Student: The target is the UPF0102 protein TM1040_0449 from Ruegeria sp., or possibly one domain of it: MTQDARARGQNAHFAGAAAEEIAIRAYLARGLTLVKSRWRGPHGEIDLILRDGETVIFAEVKSSTTRDKAAARIKPAQMQRVFNSAGAFLEGEPLGQLTPARLDVVLVWGAGEVEIIENAYGHG

The starting binder is a nanobody: QLQLVESGGGLVQAGGSMRLSCAASRNTGSDIMGWHRQAPGKQRELVAKIEGGSASTADSVKGRFTISRDNTKNTVYLQMNSLKVEDTAVYYCAARDQNSLKTYWGQGTQVTVSS

This is the structural model for those sequences.
Amino acid sequence: MTQDARARGQNAHFAGAAAEEIAIRAYLARGLTLVKSRWRGPHGEIDLILRDGETVIFAEVKSSTTRDKAAARIKPAQMQRVFNSAGAFLEGEPLGQLTPARLDVVLVWGAGEVEIIENAYGHG
Amino acid sequence: QLQLVESGGGLVQAGGSMRLSCAASRNTGSDIMGWHRQAPGKQRELVAKIEGGSASTADSVKGRFTISRDNTKNTVYLQMNSLKVEDTAVYYCAARDQNSLKTYWGQGTQVTVSS
């Protein structure tokens, strides 16, 4: 039985903490460092907080059996709450509210397929 | 896009005063505006910010520095009083778009406080 994430995708997927771990490893492979996971902010919980130099990355992990189903789990109200909690987190940073930052969505599906959508928050 | 240009830095004796200006290429009334500084060998840090009509300053400069804004000139100011040698740094103007986490930075202006 291969442990390759590409060996199985259709009827299984990773969820919860497992999907978050897959997302974390994808960021670590890109050279980022993990700051917090499941951080409870004043406007809602943020799944992952990472750092790339002075830049802080806030990430929400969405998982399902397929990419399109994972993407369908992105909810505007939740993203607004994550954005608001991100602002609160940044107040504790040396650069404060003006810390360079972005909000990503990480899609996890199938047997561990992953896609990072950078800068996934916006009003438009 | 937003361009920020700082001015007003230079050499000043300890105990003195100086005012920095930050000119913006567009109206920034809906943005968070801030002044940051970076001393040699140290990380950049927030010094003061203004959002709407609300201003705040870092504890290290409380009572000595004041941020203000002139919306008719798209300019933000940092008034620095009772300057100390430890205030020596490059001072940066920054803005954050209200609808994103994107931050715009000026190129900085040097402030050197001599004893």

Where does it sit?

Tutor: Its framework and CDRs gather around a target loop bearing P94, L95, Q97 and L98, while CDR3 also reaches the target's F58, F83, A101 and R102. Numbering is sequential along each chain, with no antibody scheme. All structures and binding outcomes here are computer predictions, not measurements.

Student: Call the best design so far the template. In its CDR3, N99 grazes target F83, Y121 and H123, and L101 rests against target F58, F83, A101 and R102. Does N to Y at position 99, with L to H at 101, help or harm?

Tutor: It harms predicted binding greatly, and no reliable pose emerges. Polar histidine may suit those phenylalanines poorly, though the tyrosine could share the blame.

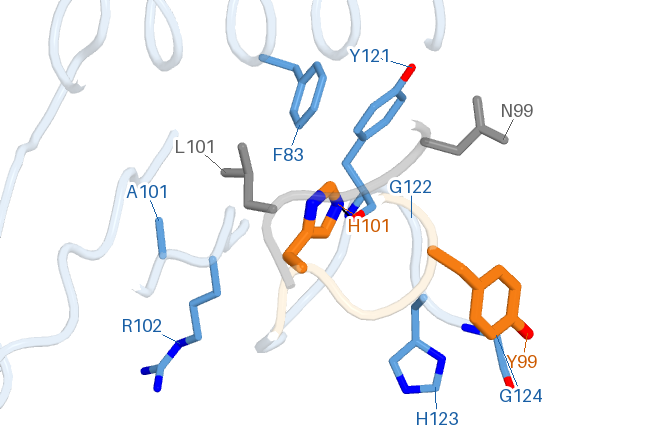
Binder L to H at 101 and N to Y at 99, old side chains gray and new ones orange, with target residues including F83, R102 and H123 in blue. Throughout, dashed lines are the polar contacts of just the one model drawn; only those that persist from model to model count as bonds in the text.

Student: Is the binder improved by N to S at position 99, S to D at 100 and L to I at 101? Its S100 only brushes target F83.

Tutor: It appears not; predicted binding worsens. The binder's placement is uncertain, so contacts cannot tell us which substitution is responsible.

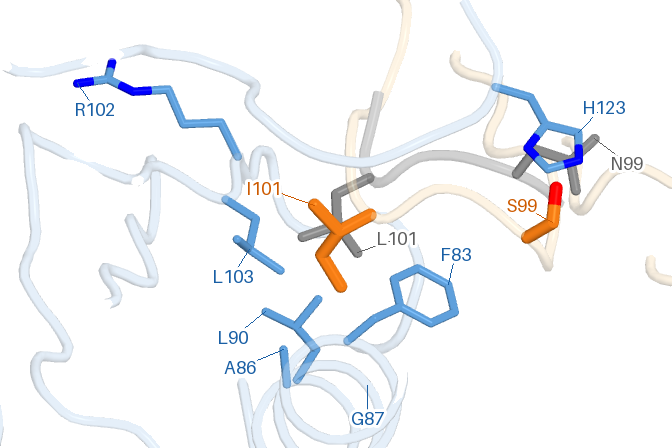
Binder L to I at 101 and N to S at 99, with target F83, L90, R102 and L103.

Student: What would you expect from just N to S at position 99 and L to I at 101?

Tutor: Expect much weaker binding, again without a dependable pose. Isoleucine branches closer to the backbone and may fit leucine's place badly. The aspartate in the previous variant seems to soften the loss, for no clear structural reason.

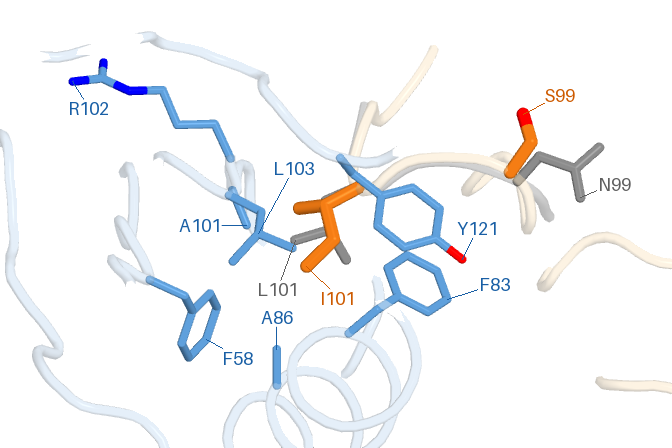
Binder L to I at 101 and N to S at 99, with target F58, F83, A101 and R102.

Student: Also in CDR3, K102 skims target A101, while T103 lies against target L98 and hydrogen-bonds to its backbone. Is K to T at position 102, with T to S at 103, harmful or helpful?

Tutor: Helpful, by prediction, and this becomes the template. Binder T102 still skims target A101, and S103 keeps the hydrogen bond while giving up the packing. Binder L101 now also reaches target L103. The smaller residues may let CDR3 settle better, but neither can be credited alone.

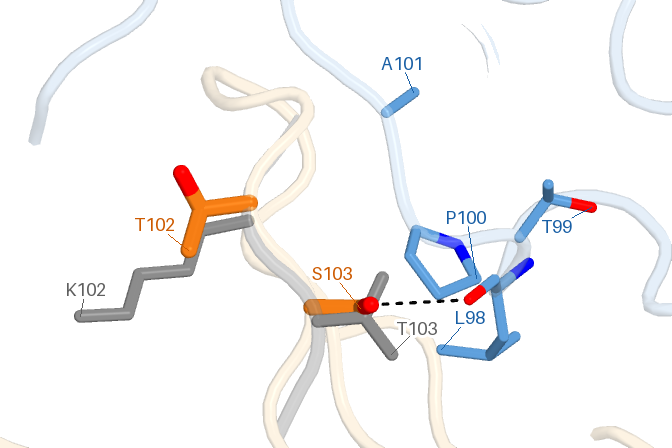
Binder T to S at 103 and K to T at 102, with target L98, T99, P100 and A101.

Student: I32 in CDR1 leans on target Q97 and L98. Would I to S at position 32 be worth keeping?

Tutor: No, predicted binding declines sharply, and the binder finds no convincing position. Serine is probably too small and polar to cover that part of the target loop.

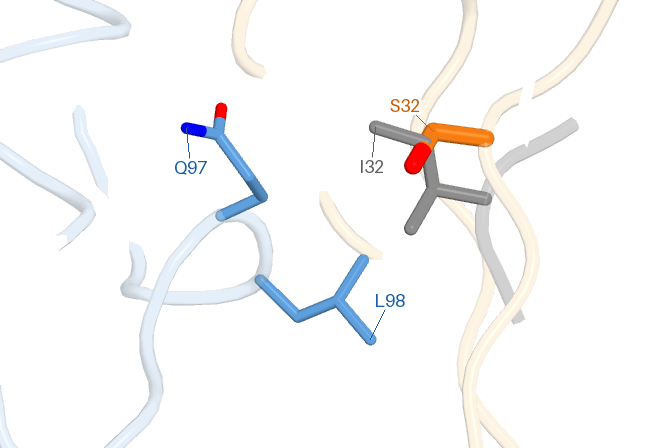
Binder I to S at 32, with target Q97 and L98.

Student: G34 in CDR1 just reaches target L98, and E51 in CDR2 just reaches target Q97. Would skipping G to D at position 34, with E to F at 51, mean missing a better binder?

Tutor: No, skip it; computed binding falls steeply, leaving no trustworthy pose. A charge beside the target's leucine could be costly, as could a bulky ring beside its glutamine.

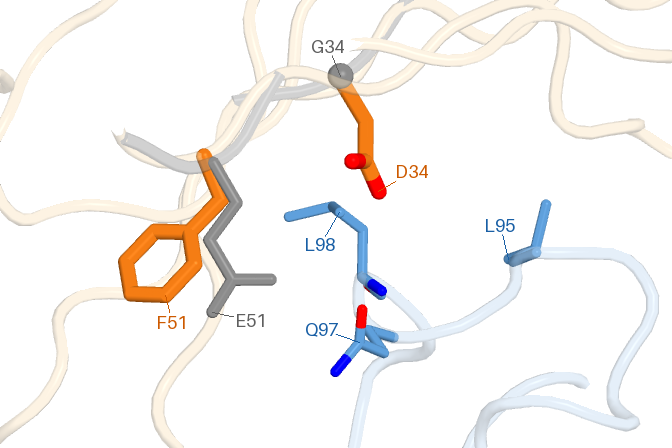
Binder G to D at 34 and E to F at 51, overlaid on the template's pose, with target L95, Q97 and L98.

Student: In this template, S100 hydrogen-bonds to the backbone of target G122. Tell me plainly whether G to E at position 34, with S to P at 100, helps or harms.

Tutor: It harms predicted binding badly, and the pose is unresolved. Proline has neither a hydroxyl nor a backbone NH to donate that bond, and glutamate may crowd target L98. Either could matter.

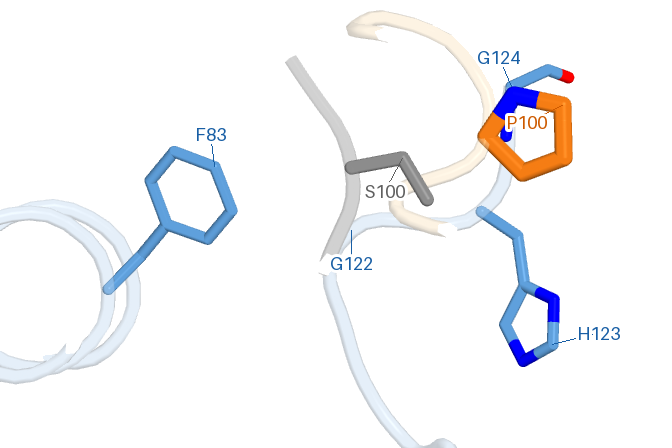
Binder S to P at 100, overlaid on the template's pose, with target F83, G122 and H123.

Student: A94 in CDR3 sits against target L98. Is the binder improved by A to I at position 94, together with N to M at 99 and L to I at 101, both near target F83?

Tutor: It appears not; modelled binding is far weaker, with no settled pose. Isoleucine at 101 again accompanies a loss, though extra bulk at 94 could also obstruct the target's leucine.

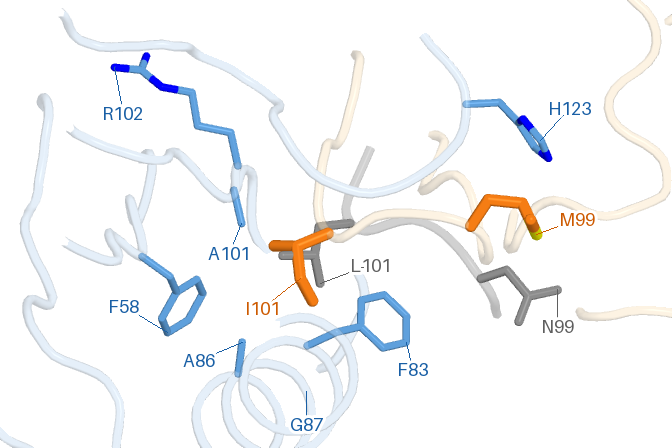
Binder L to I at 101 and N to M at 99, with target F58, F83, R102 and H123.

Student: G29 in CDR1 has no lasting contact with the target. What would you expect from G to A at position 29?

Tutor: Expect roughly unchanged binding, so the template stays. Alanine makes no steady contact either, which is probably why its methyl group matters little.

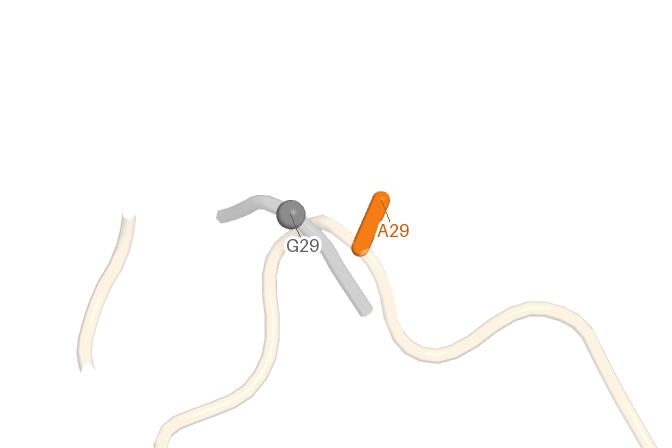
Binder G to A at 29, with no target residue near enough to draw.

Student: Binder L101 nestles among target F58, F83, A101, R102 and L103. Is L to W at position 101 harmful or helpful?

Tutor: Very harmful in the prediction, and no credible pose remains. This variant isolates the position. Tryptophan is hydrophobic too, so the likely trouble is its size and shape.

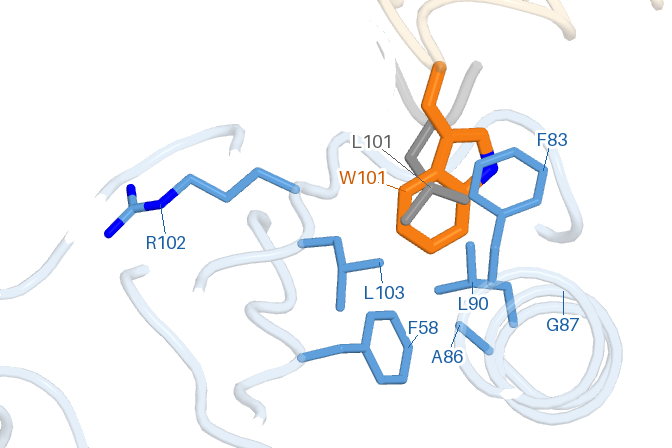
Binder L to W at 101, with target F58, F83, L90 and L103.

Student: D97 in CDR3 makes no steady target contact. If D to H at position 97 were adopted, would it be worth keeping?

Tutor: Yes, predicted binding improves, and it joins the template. Histidine makes no steady contact either, so the contacts don't explain the gain. Removing a negative charge might affect the conformation of CDR3, but that is a guess.

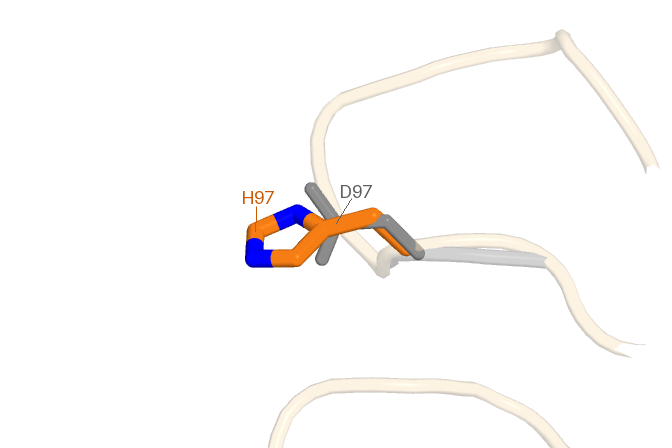
Binder D to H at 97, with no target residue near enough to draw.

Student: Binder I32 now rests on target Q97, which binder E51 grazes, and A94 still meets target L98. Would omitting a variant with I to Q at position 32, E to N at 51 and A to M at 94 mean missing a better binder?

Tutor: No; it is predicted to bind far worse and cannot be placed with confidence. Polarity at 32 or bulk at 94 would fit the earlier losses, but the effects are entangled.

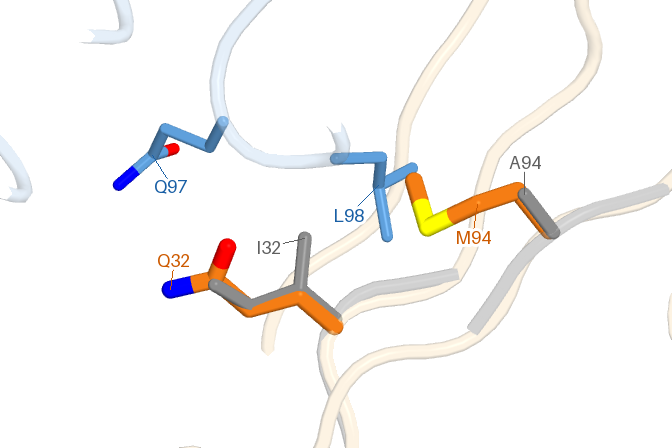
Binder I to Q at 32 and A to M at 94, overlaid on the template's pose, with target Q97 and L98.

Student: Does G to D at position 34 help or harm on its own? The glycine still makes only glancing contact with target L98.

Tutor: It harms computed binding severely. The aspartate presses against target L98, as binder R96 and S103 now do. But framework H36 loses its packing there and its hydrogen bond to the backbone of target L95, and framework L46 loses its backbone hydrogen bond with target P94. A side chain at 34 seems to push the target loop out of its seat.

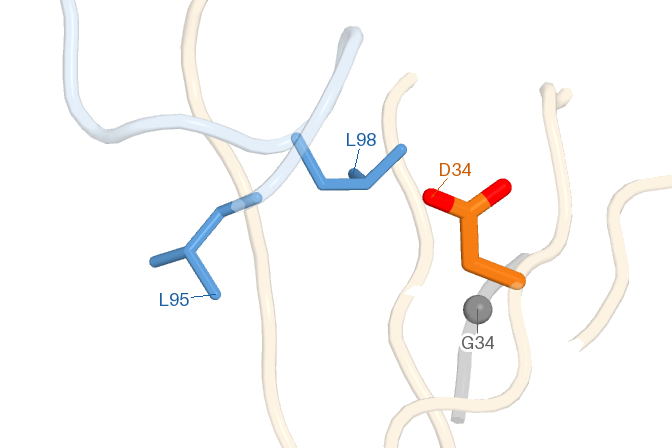
Binder G to D at 34, with target L95 and L98.

Student: In CDR2, K49 hydrogen-bonds to target Q97, while S56, like binder G29, has no steady partner. Is the binder improved by G to S at position 29, K to R at 49 and S to R at 56?

Tutor: It appears so; predicted binding strengthens, and this is the new template. Both arginines form salt bridges with E91 on a target helix, and R49 lies against target Q97. Binder R96 adds a hydrogen bond to that glutamine and packing with target L98, while binder S29 stays unengaged. Long, positive side chains reaching the glutamate are the likely reason, though no substitution is isolated.

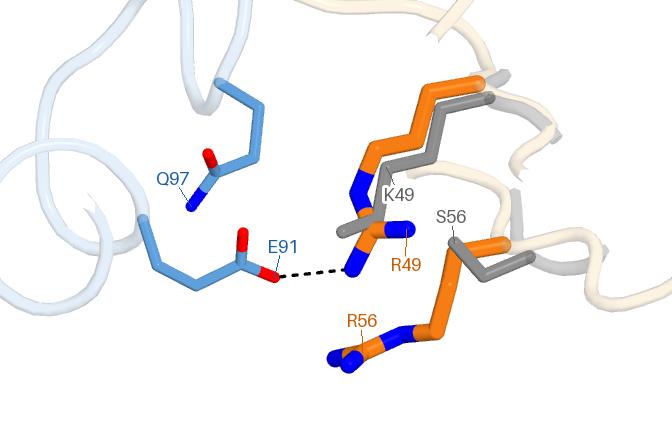
Binder K to R at 49 and S to R at 56, with target E91 and Q97.

Student: Binder N99 now lies against target H123, and their backbones share a hydrogen bond. What would you expect from N to S at position 99 alone?

Tutor: Expect about the same binding; the template keeps asparagine. Serine only brushes target F83, G122 and H123, but binder S100 and L101 gain hydrogen bonds to the G122 backbone, and binder I32 regains target L98, perhaps compensating. This points to isoleucine at 101 as the trouble in the earlier pair, although the template has since changed.

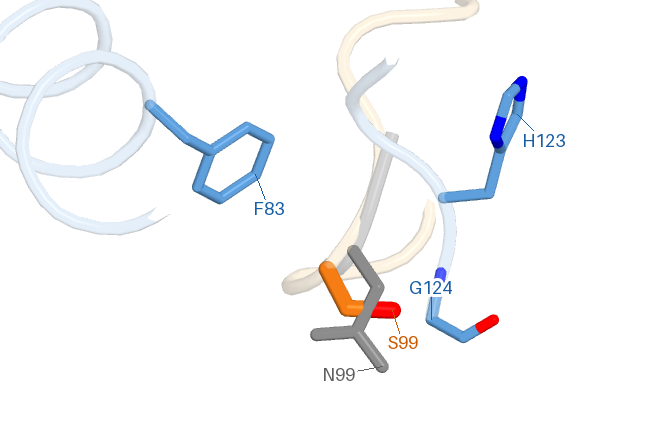
Binder N to S at 99, with target F83, H123 and G124.

Student: Binder I32 meets target Q97, G34 skims target L98, and S100 skims target F83 and H123. Is I to L at position 32, with G to M at 34 and S to E at 100, harmful or helpful?

Tutor: Strongly harmful to predicted binding, with no reliable pose. Methionine is uncharged, so bulk at 34 may be enough to disturb the site, though the other substitutions could contribute.

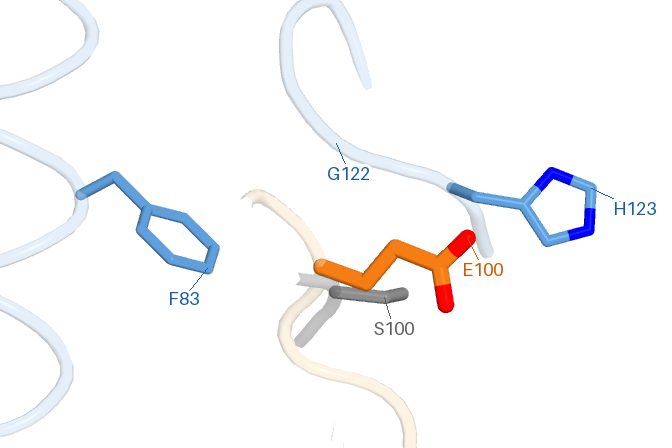
Binder S to E at 100, with target F83, G122 and H123.

Student: The binder's Q98, in CDR3, hardly reaches target F83. Would Q to E at position 98 be worth adopting?

Tutor: Not especially; predicted binding barely changes, and the template stands. Glutamate makes the same faint contact, so its charge probably stays in solvent.

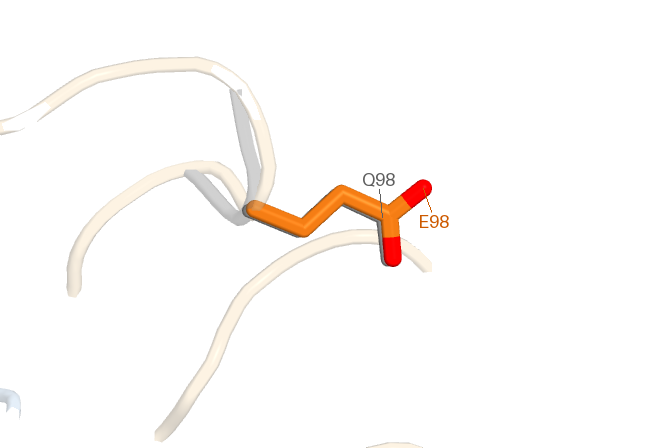
Binder Q to E at 98, with no target residue near enough to draw.

Student: Binder R56 has its salt bridge to target E91, and A94 its packing with target L98. Would passing over R to K at position 56, with A to V at 94, mean missing a better binder?

Tutor: No, modelled binding drops a long way. Lysine scarcely reaches target E91. Valine still meets target L98, but binder H36 loses its hydrogen bond to target L95, and framework R44 its packing there. Binder I32 shifts from target Q97 to L98, and binder S100 and W105 pick up target G122 and P100, respectively. Both a shorter reach at 56 and crowding at 94 are plausible causes.

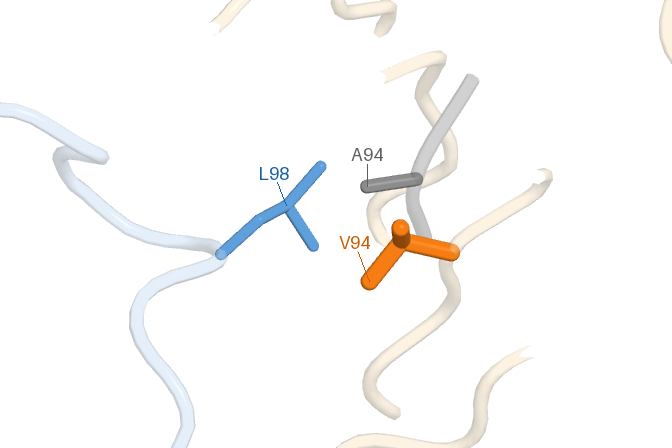
Binder A to V at 94, with target L98.

Student: S30 in CDR1 has no consistent target contact. Does S to N at position 30 help or harm?

Tutor: Neither, really; predicted binding holds level, and the template is unchanged. Binder I32 gains contact with target L98, but the asparagine finds no steady partner, presumably because it lies outside the interface.

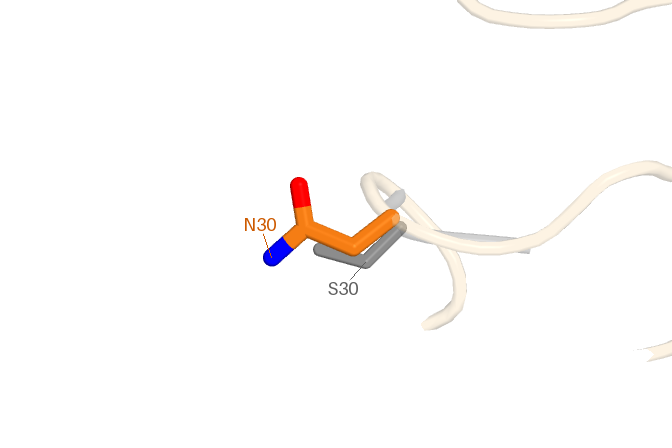
Binder S to N at 30, with no target residue near enough to draw.

Student: Which design comes out best overall?

Tutor: The current template, which has a confidently modelled interface and is predicted to bind far better than the start. It carries G to S at 29, K to R at 49, S to R at 56, D to H at 97, K to T at 102 and T to S at 103: QLQLVESGGGLVQAGGSMRLSCAASRNTSSDIMGWHRQAPGKQRELVARIEGGSARTADSVKGRFTISRDNTKNTVYLQMNSLKVEDTAVYYCAARHQNSLTSYWGQGTQVTVSS

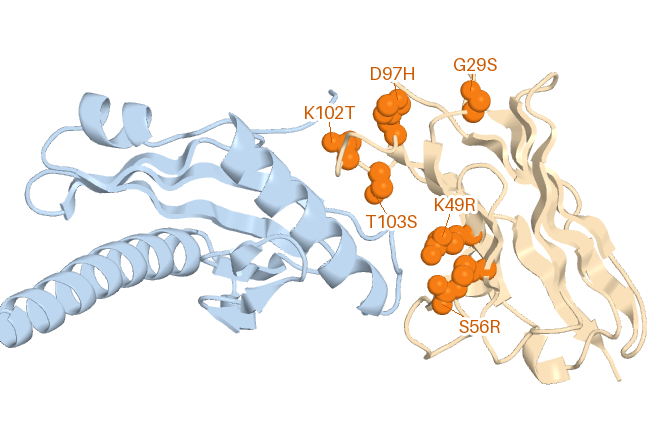
The whole final complex, with the target pale blue, the binder pale orange and side chains that differ from the start as orange spheres.

Student: So what does this target want from a binder?

Tutor: The predictions favor a snug seat for its L95 and L98. The binder's framework supplies H36, R44 and W105 for packing, while H36, L46, R96 and S103 hydrogen-bond to the target loop's backbone. Around that seat, they favor hydrophobic isoleucine at 32 and very small residues at 34 and 94, glycine and alanine, apparently to leave room for target L98.

Beyond the loop, they favor leucine at binder position 101 against target F58 and F83, and arginines at 49 and 56 within reach of target E91. Binder H97 and the pairing of T102 with S103 are favored too, for less clear reasons, while positions 29, 30, 98 and 99 tolerate modest changes. Avoid serine at 32, aspartate at 34 and tryptophan at 101, each costly to predicted binding on its own. Be wary also of other replacements at 34 or 101 and of anything larger at 94, since every variant carrying one is predicted to bind worse.